Editing a nanobody against fission yeast Otu1

A tryptophan sits at the head of an aspartate-rich loop in Otu1, a putative ubiquitin thioesterase from Schizosaccharomyces pombe. That loop, with nearby loops, helices and strands, formed the target site for the nanobody described here. The structures were all modelled, so every effect on binding should be read as a computed prediction rather than a measurement.

Target sequence: MSSLRLRLKYENQSAVETVEANATVGSFLDLVAAKFSLPRNSIALKFGFPPQDIPLVNSDVPLSTLVSSGQQILVLKNAATSFSTNEPAKPPIPNAATKPTFPPQTEISNPPAVSHQSKNTSQDPPYVSTPIGDIALRVMPDDNSCLFRALSKPLGFSPYELREIVANQVLSNPDIYSTAILGKPSIEYASWIRKETSWGGYIELSILSSHFGVEICSVDVKTGRVDSYNPQPATGQRTYIVYSGIHYDLAALAAVLWDTDVDVVLFDASDVTITPYVQQLASLLKNMHYYTDTASFSIRCTICGTGLVGEKDATAHALATGHTQFGEY

Starting nanobody: DVQLVESGGGLVQPGGSLRLSCAASGFTFSHYGVGWFRQAPGKEREFIGAISGGGSSTYYAVSEKGRFTISRDNSKNTLYLQMNSLRPEDTAVYYCAADFGTSYEWRSPTAYDYWGQGTLVTVSS

Predicted starting complex, target first:
Amino acid sequence: MSSLRLRLKYENQSAVETVEANATVGSFLDLVAAKFSLPRNSIALKFGFPPQDIPLVNSDVPLSTLVSSGQQILVLKNAATSFSTNEPAKPPIPNAATKPTFPPQTEISNPPAVSHQSKNTSQDPPYVSTPIGDIALRVMPDDNSCLFRALSKPLGFSPYELREIVANQVLSNPDIYSTAILGKPSIEYASWIRKETSWGGYIELSILSSHFGVEICSVDVKTGRVDSYNPQPATGQRTYIVYSGIHYDLAALAAVLWDTDVDVVLFDASDVTITPYVQQLASLLKNMHYYTDTASFSIRCTICGTGLVGEKDATAHALATGHTQFGEY
Amino acid sequence: DVQLVESGGGLVQPGGSLRLSCAASGFTFSHYGVGWFRQAPGKEREFIGAISGGGSSTYYAVSEKGRFTISRDNSKNTLYLQMNSLRPEDTAVYYCAADFGTSYEWRSPTAYDYWGQGTLVTVSS
Repeated sequence: MSSLRLRLKYENQSAVETVEANATVGSFLDLVAAKFSLPRNSIALKFGFPPQDIPLVNSDVPLSTLVSSGQQILVLKNAATSFSTNEPAKPPIPNAATKPTFPPQTEISNPPAVSHQSKNTSQDPPYVSTPIGDIALRVMPDDNSCLFRALSKPLGFSPYELREIVANQVLSNPDIYSTAILGKPSIEYASWIRKETSWGGYIELSILSSHFGVEICSVDVKTGRVDSYNPQPATGQRTYIVYSGIHYDLAALAAVLWDTDVDVVLFDASDVTITPYVQQLASLLKNMHYYTDTASFSIRCTICGTGLVGEKDATAHALATGHTQFGEY
Repeated sequence: DVQLVESGGGLVQPGGSLRLSCAASGFTFSHYGVGWFRQAPGKEREFIGAISGGGSSTYYAVSEKGRFTISRDNSKNTLYLQMNSLRPEDTAVYYCAADFGTSYEWRSPTAYDYWGQGTLVTVSS
């Protein structure tokens, strides 16, 4: 039986819906109206890039003639007036400790596993097939915010917001985040971690884990070691990041390999089967040499995080990139 | 409300240069990453490049081969695309886009929540 899997996006809400291949535009519009509690006549639907209107006037047209499975459908409220005008572009500056909010998954099916290794340029990511589906690597941009980018989806906040949460926790709890722990006064540390050029590490992972109540497991590509950051109090949820020596990426259960919006990135912390699956992904990545051997580095560029060996490497790096700030590894 | 408005498009001869601007309003521009995409007739949209909220990190599609430079001026809430050595195959509608959410895929159009209406660039002799 054929079906369409579509990602619906309404303001900051997202949902995956599976509809029959013969579903009409009219029947789909009814489903969307019910899902988001919108008046049917107030809804506009767009798809593709640039976003193009789905024609709603011919409600008997099969939806499959207009869109393809795996596409995102933007749901807009365009009737009357601006009554839905909490600007969806403003992420809240909320008390984030009180809710990790992710849209519920309505249905997930496992695609046939076709394993191949891909990098960048919209090819399939590295993944392993497991009894629960594909555990895939979601590669973060290679910049100093990669830790925060990897955690943005599981924790529900942008990299900027995560840095602010860390800074505020450091400032609010100086007896815990002392100069002895931080290596500098808490005020200086907070100012430092707010900068996009500052690379996050174990201090940030510990703070974010406790703040959100989410266990963060960092799986090292080179060694397979799992470092767990255990929150107090705990929500019973766990997320996995993949550490390659100078870079963090996210491990996800990918319902659709090319569509990160439907990833499962939070797991039941009591499920003992997930960690071995992520370790299988790490083993694949190790065989691909997807790691940097940090044991041989003596310095690190504090702007981009690149590991360097000695003054000659640092000089070459500065000439090539213009980055001139270095720290010990 | 969030708005992104591209400008600076037009007709240019091969080998020429053009600077596109994207004026942003309705949000704190410096907090969010922004990017440039283009769509040639009959083709899918193509990632050009992105820049972090503070401007410290830039990413470019491999195919642009160093001809394009992305920059931002947060004091003016403006994103820029400098295009040099233009070719007829650069003819496209150029879009700016903002990533406000929890997306980690800068190269994918689905990672971007808000889009400009686009500005047409035509490269022909």

A script made each variant from the best design so far, called the baseline. Edits always refer to the nanobody, and numbering runs sequentially along each chain, not by an antibody scheme.

Variant 1 combined H31Y in CDR1 with T110R in CDR3, and predicted binding stayed as poor as at the start. Neither the starting nanobody nor this variant could be placed reliably on the target, so there were no contacts to interpret. The starting design remained the baseline.

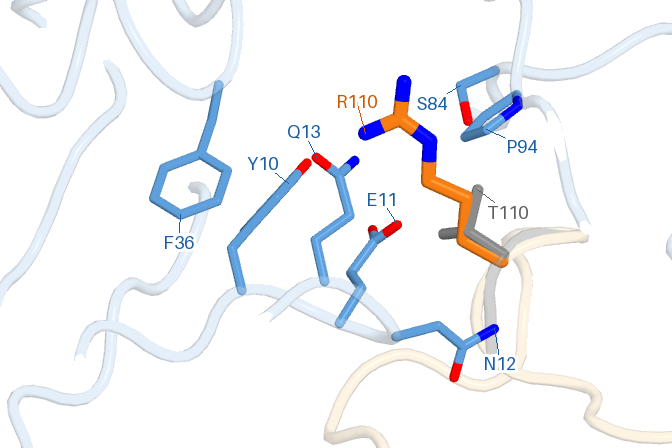
T110R, with the old side chain in gray, the new one in orange and target residues, including Tyr10, Glu11 and Phe36, in blue. Each close-up shows one of several predicted models, with close polar atoms joined by dashes; the description keeps to bonds found in a majority of the models.

Variant 2 made E105I and W106Q in CDR3 and was equally poor by the score. Removing a negative charge and a large aromatic ring still left the nanobody's position uncertain, and both edits were dropped.

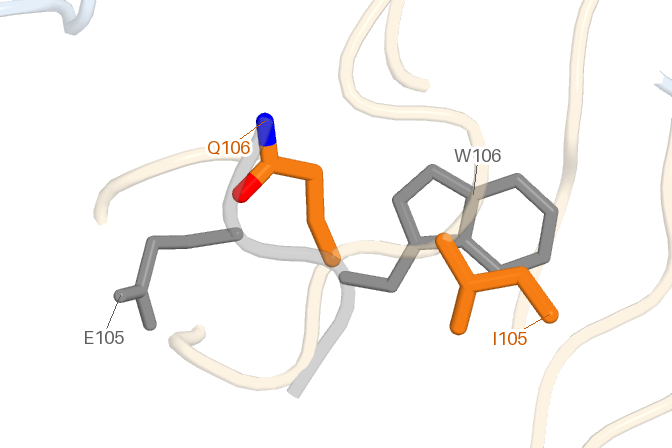
E105I and W106Q, with no target residue near enough to draw.

Variant 3 paired G33E in CDR1 with S57Y in CDR2, and the modelled interface improved greatly. The nanobody now had a defined position. Its Glu33 formed a salt bridge with target Arg149, while its Tyr57 lay against target Asp143, Asn144, Glu196 and Thr197 and hydrogen-bonded to Asn144. Glycine has no charge to offer an arginine, and tyrosine can cover polar loops more broadly than serine while keeping a hydroxyl. Either edit could have driven the gain, and both entered the baseline.

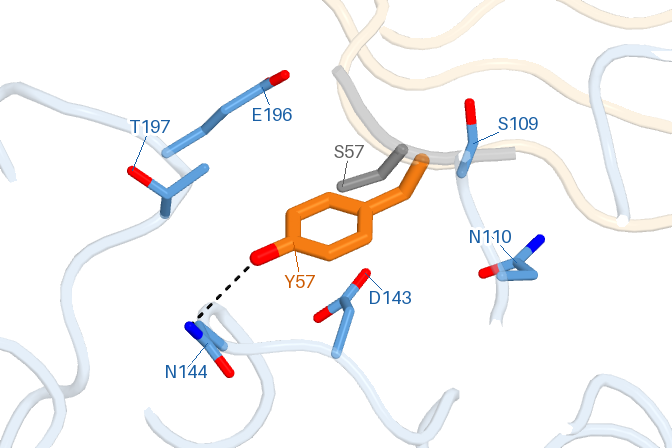
S57Y with target Asp143, Asn144, Glu196 and Thr197.

Variant 4, with E33D and W106F, left predicted binding essentially unchanged. The nanobody sat differently, but the shorter Asp33 still paired with target Arg149, and Phe106 rested on target Pro141 as the tryptophan had. Both positions seemed to tolerate a smaller side chain of the same kind. The baseline stood.

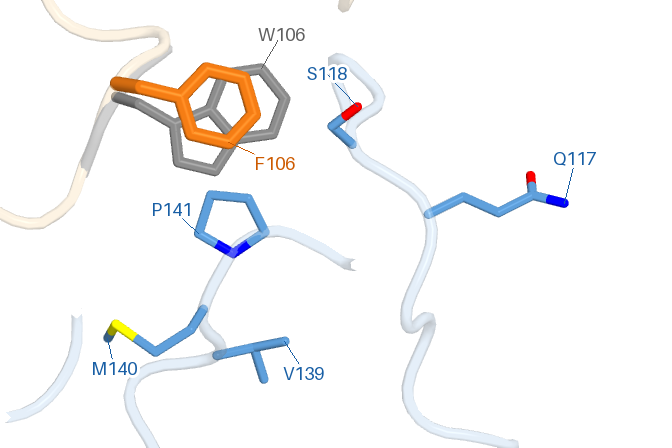
W106F near target Val139, Met140 and Pro141.

Variant 5 carried E33D and W106Y, and computed binding went up slightly. The salt bridge to target Arg149 survived a shift in position, and nanobody Tyr106 touched target Ser118 as well as Pro141. Only the hydroxyl at 106 distinguished this from variant 4, suggesting a small benefit from tyrosine in this setting. Both edits were kept.

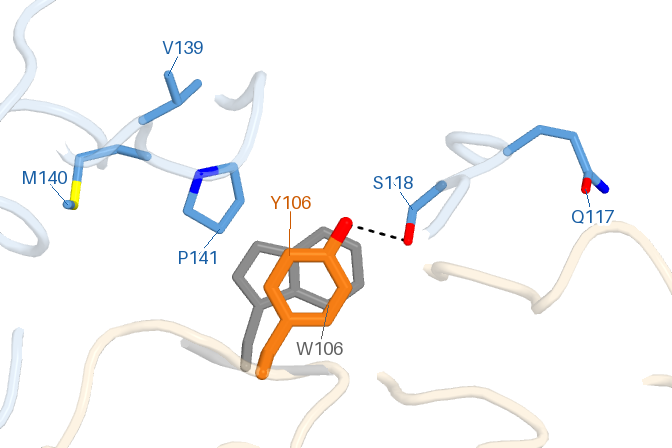
W106Y near target Gln117, Ser118 and Pro141.

Variant 6 brought together A50T in CDR2 with Y106F and T110R, a set predicted to be harmless but no help. Nanobody residue 50 made no lasting contact in either form. In a different binding orientation, Phe106 kept target Pro141 but lost Ser118. Where Thr110 had hydrogen-bonded to target Asp261, Arg110 formed a salt bridge with target Asp259. Gains and losses may have cancelled, and nothing was carried forward.

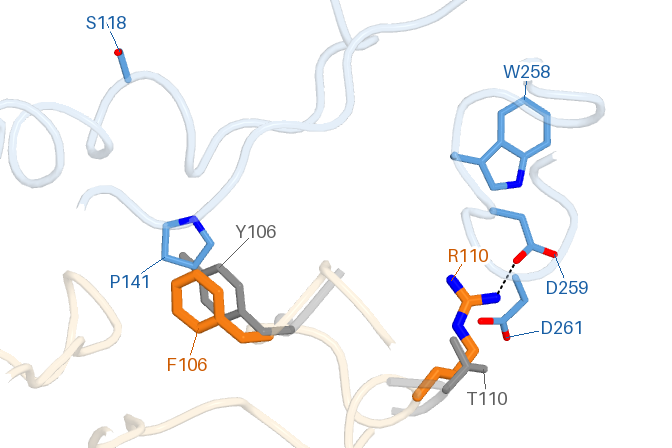
Y106F and T110R with target Ser118, Pro141, Trp258, Asp259 and Asp261.

Variant 7 joined G54E in CDR2 to T110R and was slightly superior by the score. The nanobody reoriented, and position 110 again traded target Asp261 for a salt bridge with Asp259, a natural match between arginine and an acidic loop. Nanobody Glu54 kept the glycine's backbone hydrogen bond to target Glu196 and added packing against it, though this brought two negative charges close together. The edits' contributions could not be separated, and the pair became part of the baseline.

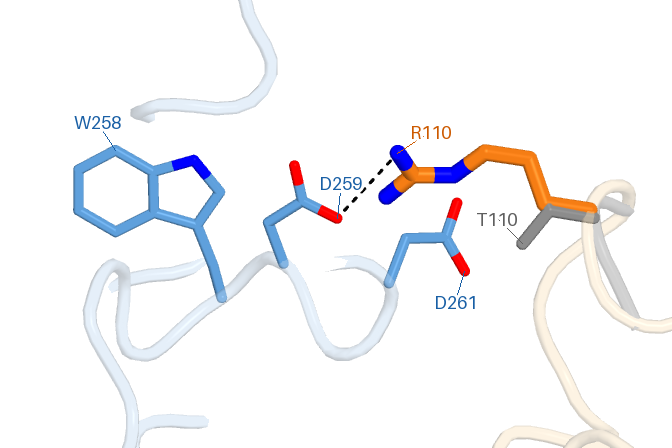
T110R beside target Trp258, Asp259 and Asp261.

Variant 8 made E54G, S103L and Y106F, and the modelled interface deteriorated. Gly54 retained the backbone bond to target Glu196, and Phe106 touched target Ile108 alongside Pro141. In CDR3, Leu103 leaned on target Arg7, where serine had had no stable partner. Elsewhere, nanobody His31 lost its hydrogen bond to target Tyr160, the Gly53 backbone switched from target Glu196 to Tyr160, and nanobody Tyr59 left target Pro141. The new contacts apparently did not repay this rearrangement, and the variant was discarded.

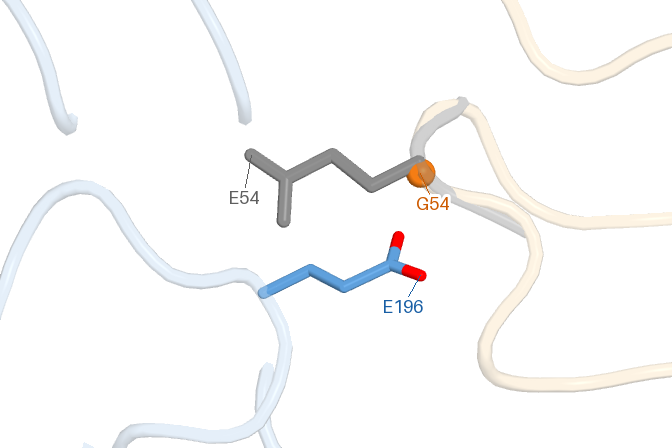
E54G beside target Glu196.

Variant 9 combined E54G, A98K and Y106F, and computed binding held about level. Gly54 gave up the glutamate's packing on target Glu196, along with its charge repulsion, and Phe106 stayed on target Pro141. Position 98, at the start of CDR3, had no consistent target contact as alanine or lysine, although nanobody Glu105 newly touched target Thr260. The baseline was retained.

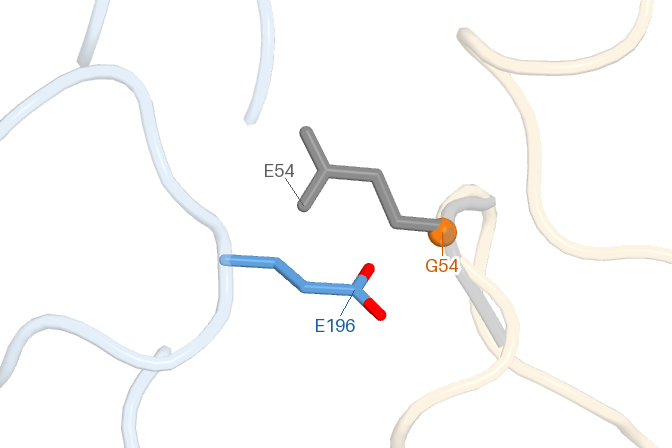
E54G and the neighbouring target residue Glu196.

Variant 10 introduced Y57S, G101S, Y106L and R110V, and predicted binding was reduced. Ser57 only grazed target Asp143 and Glu196, losing the tyrosine's broad packing and its hydrogen bonds to target Asn144. In CDR3, position 101 lost a backbone bond to target Ser152, while Leu106 still met target Pro141. Val110 could not keep the salt bridge with target Asp259 and contacted target Lys9 and Gln72 instead. The lost tyrosine and arginine were plausible causes, but no edit was isolated and none was kept.

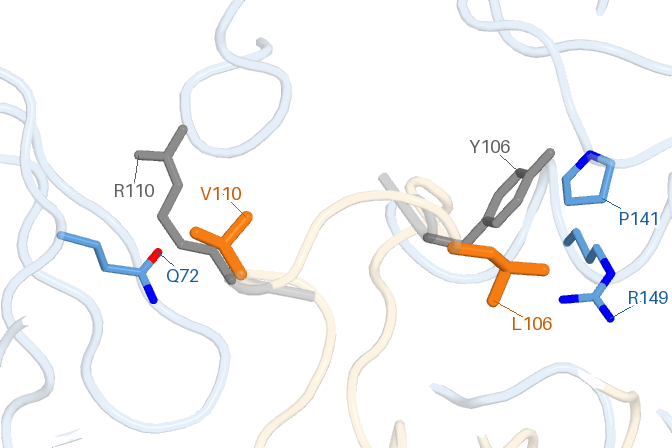
R110V and Y106L with target Gln72, Pro141 and Arg149.

Variant 11, with E54G and Y106F, was slightly inferior by the score and was set aside. The backbone bond to target Glu196 and the ring contact with target Pro141 persisted, while the glutamate's packing disappeared. Variants 8 and 9 each differed from this one by a single edit, which suggested that S103L had added harm and A98K had helped a little. No direct contact explained the lysine's effect.

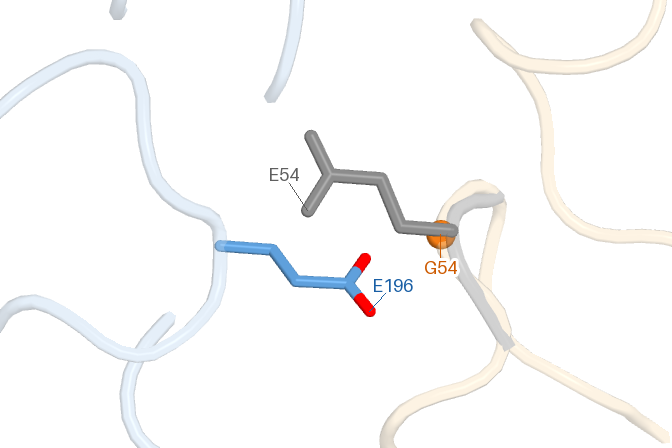
E54G shown against target Glu196.

Variant 12 carried G53Y, E54G, A98K and Y106F, and the modelled interface improved. In CDR2, Gly53 had offered only a backbone hydrogen bond to target Glu196. Tyr53 laid its ring against target Tyr160 and Glu196 and hydrogen-bonded to target Arg163. The other edited residues behaved as in variant 9, which lacked only G53Y and had brought no gain. That comparison pointed to the tyrosine, probably because it could both cover this surface and reach a polar partner. All four edits entered the baseline.

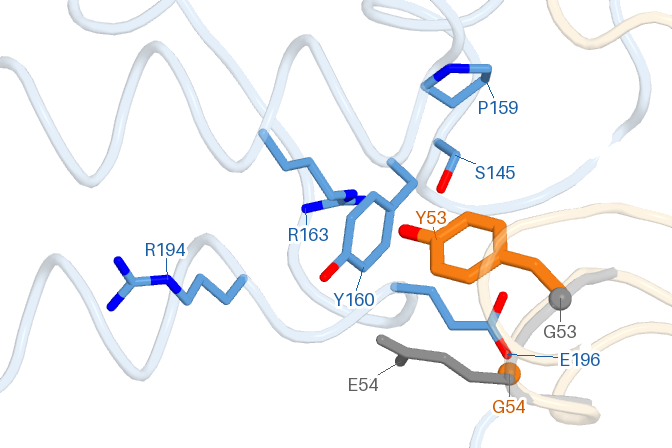
G53Y and E54G with target Tyr160, Arg163, Arg194 and Glu196.

Variant 13 made V62D and K65Q in the framework and F100R in CDR3, a set predicted to be slightly helpful. None of the old side chains had engaged the target steadily, and Gln65 did not either. Asp62, however, hydrogen-bonded to target Asn120, and Arg100 formed a salt bridge with target Asp261 in the acidic loop. Replacing unengaged hydrophobic groups with complementary polar ones may have helped at either position. This became the baseline.

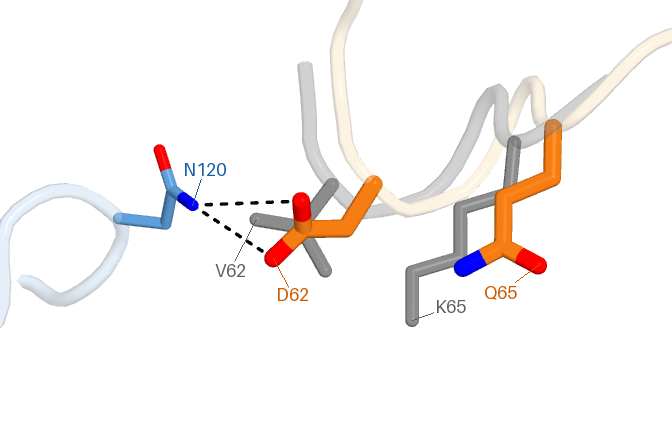
V62D and K65Q with target Asn120.

Variant 14 combined H31K, Y104S and R110N, and computed binding went down. Lys31 still touched target Tyr160 but lacked the histidine's hydrogen bond. In CDR3, Tyr104 had nestled among target Arg138, Met140, Lys153, Leu250 and Thr260, of which the small serine reached only Met140. Asn110 exchanged the salt bridge with target Asp259 for a hydrogen bond to the backbone of target Gln105. Any of these losses could have mattered, and the baseline stayed.

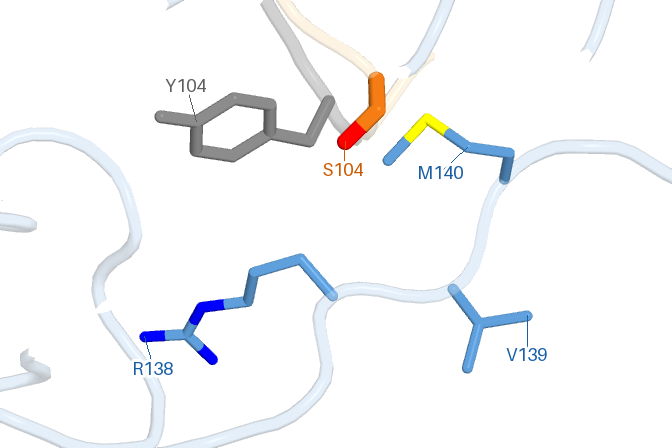
Y104S with target Arg138, Val139 and Met140.

Variant 15 made D33E plus the framework edits E64V and Q65K, leaving predicted binding about the same. Glu33 kept the salt bridge to target Arg149, again suggesting that either acid would serve. Position 64 had no regular partner before or after, while Lys65 gained a hydrogen bond to target Ser68. Even a new salt bridge from nanobody Glu105 to target Lys119 brought no net gain, which the contacts did not explain. The edits were dropped.

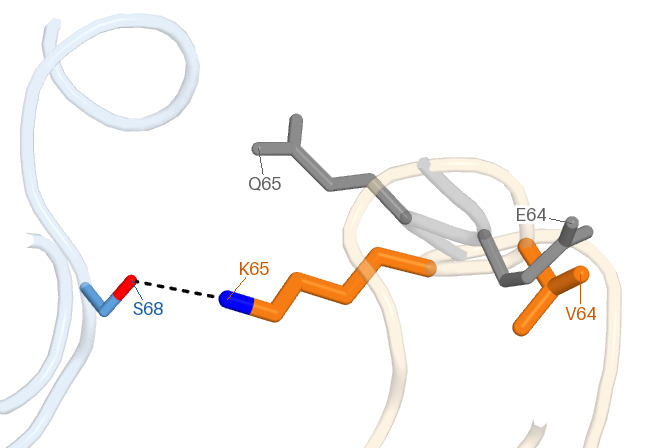
Q65K and E64V with target Ser68.

Variant 16 carried G54E, E64V and Q65K and roughly tied with the baseline by the score. Glu54 added packing against target Lys195 and Glu196 and a hydrogen bond to the latter's backbone, perhaps offset by repulsion between the glutamates. Neither framework residue made a lasting contact, and the variant was not adopted.

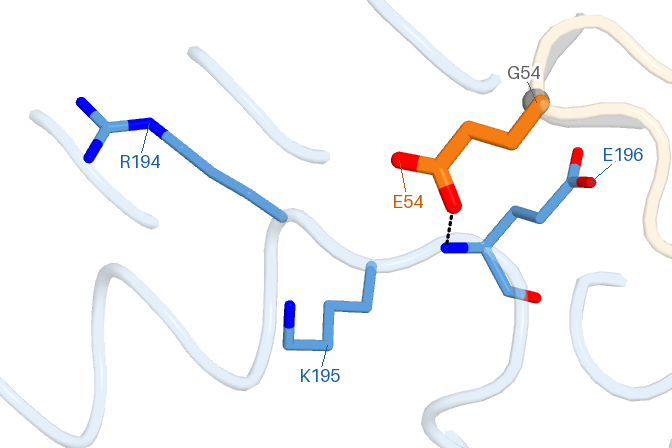
G54E with target Arg194, Lys195 and Glu196.

The best design overall was variant 13, far superior to the start by the score and with a confidently modelled interface. Its net edits were G33D, G53Y, S57Y, V62D, K65Q, A98K, F100R, W106F and T110R.

Final nanobody: DVQLVESGGGLVQPGGSLRLSCAASGFTFSHYDVGWFRQAPGKEREFIGAISYGGSYTYYADSEQGRFTISRDNSKNTLYLQMNSLRPEDTAVYYCAKDRGTSYEFRSPRAYDYWGQGTLVTVSS

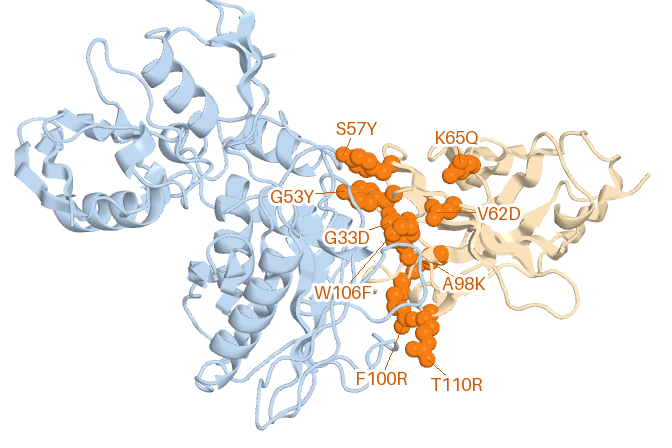
The whole final complex, with the target in pale blue, the nanobody in pale orange and side chains that differ from the start as orange spheres.

The predictions favored a binder that matched the target's charges and covered its polar surface with tyrosines. An acid at nanobody position 33, facing target Arg149, and a tyrosine at 57, over target Asp143 and Asn144, together gave the largest gain. Tyrosine at 53, against target Tyr160 and Arg163, had the clearest individual support, and the surrounding CDR2 residues held target Glu196 through backbone and serine hydrogen bonds. Arginines at 100 and 110 suited target Asp261 and Asp259, and aspartate at 62 suited target Asn120, though each came with other edits and only a slight gain.

The models also favored keeping nanobody His31 against target Tyr160, Tyr104 in the patch around target Met140, and an aromatic ring at 106 over target Pro141, with the choice of ring mattering little. Changes at nanobody positions 50, 54, 64 and 65 showed no clear benefit of their own. The edits to avoid, all seen in combinations predicted to be harmful, were shrinking Tyr57 or Tyr104 to serine, replacing Arg110 with valine or asparagine, and putting leucine at 103.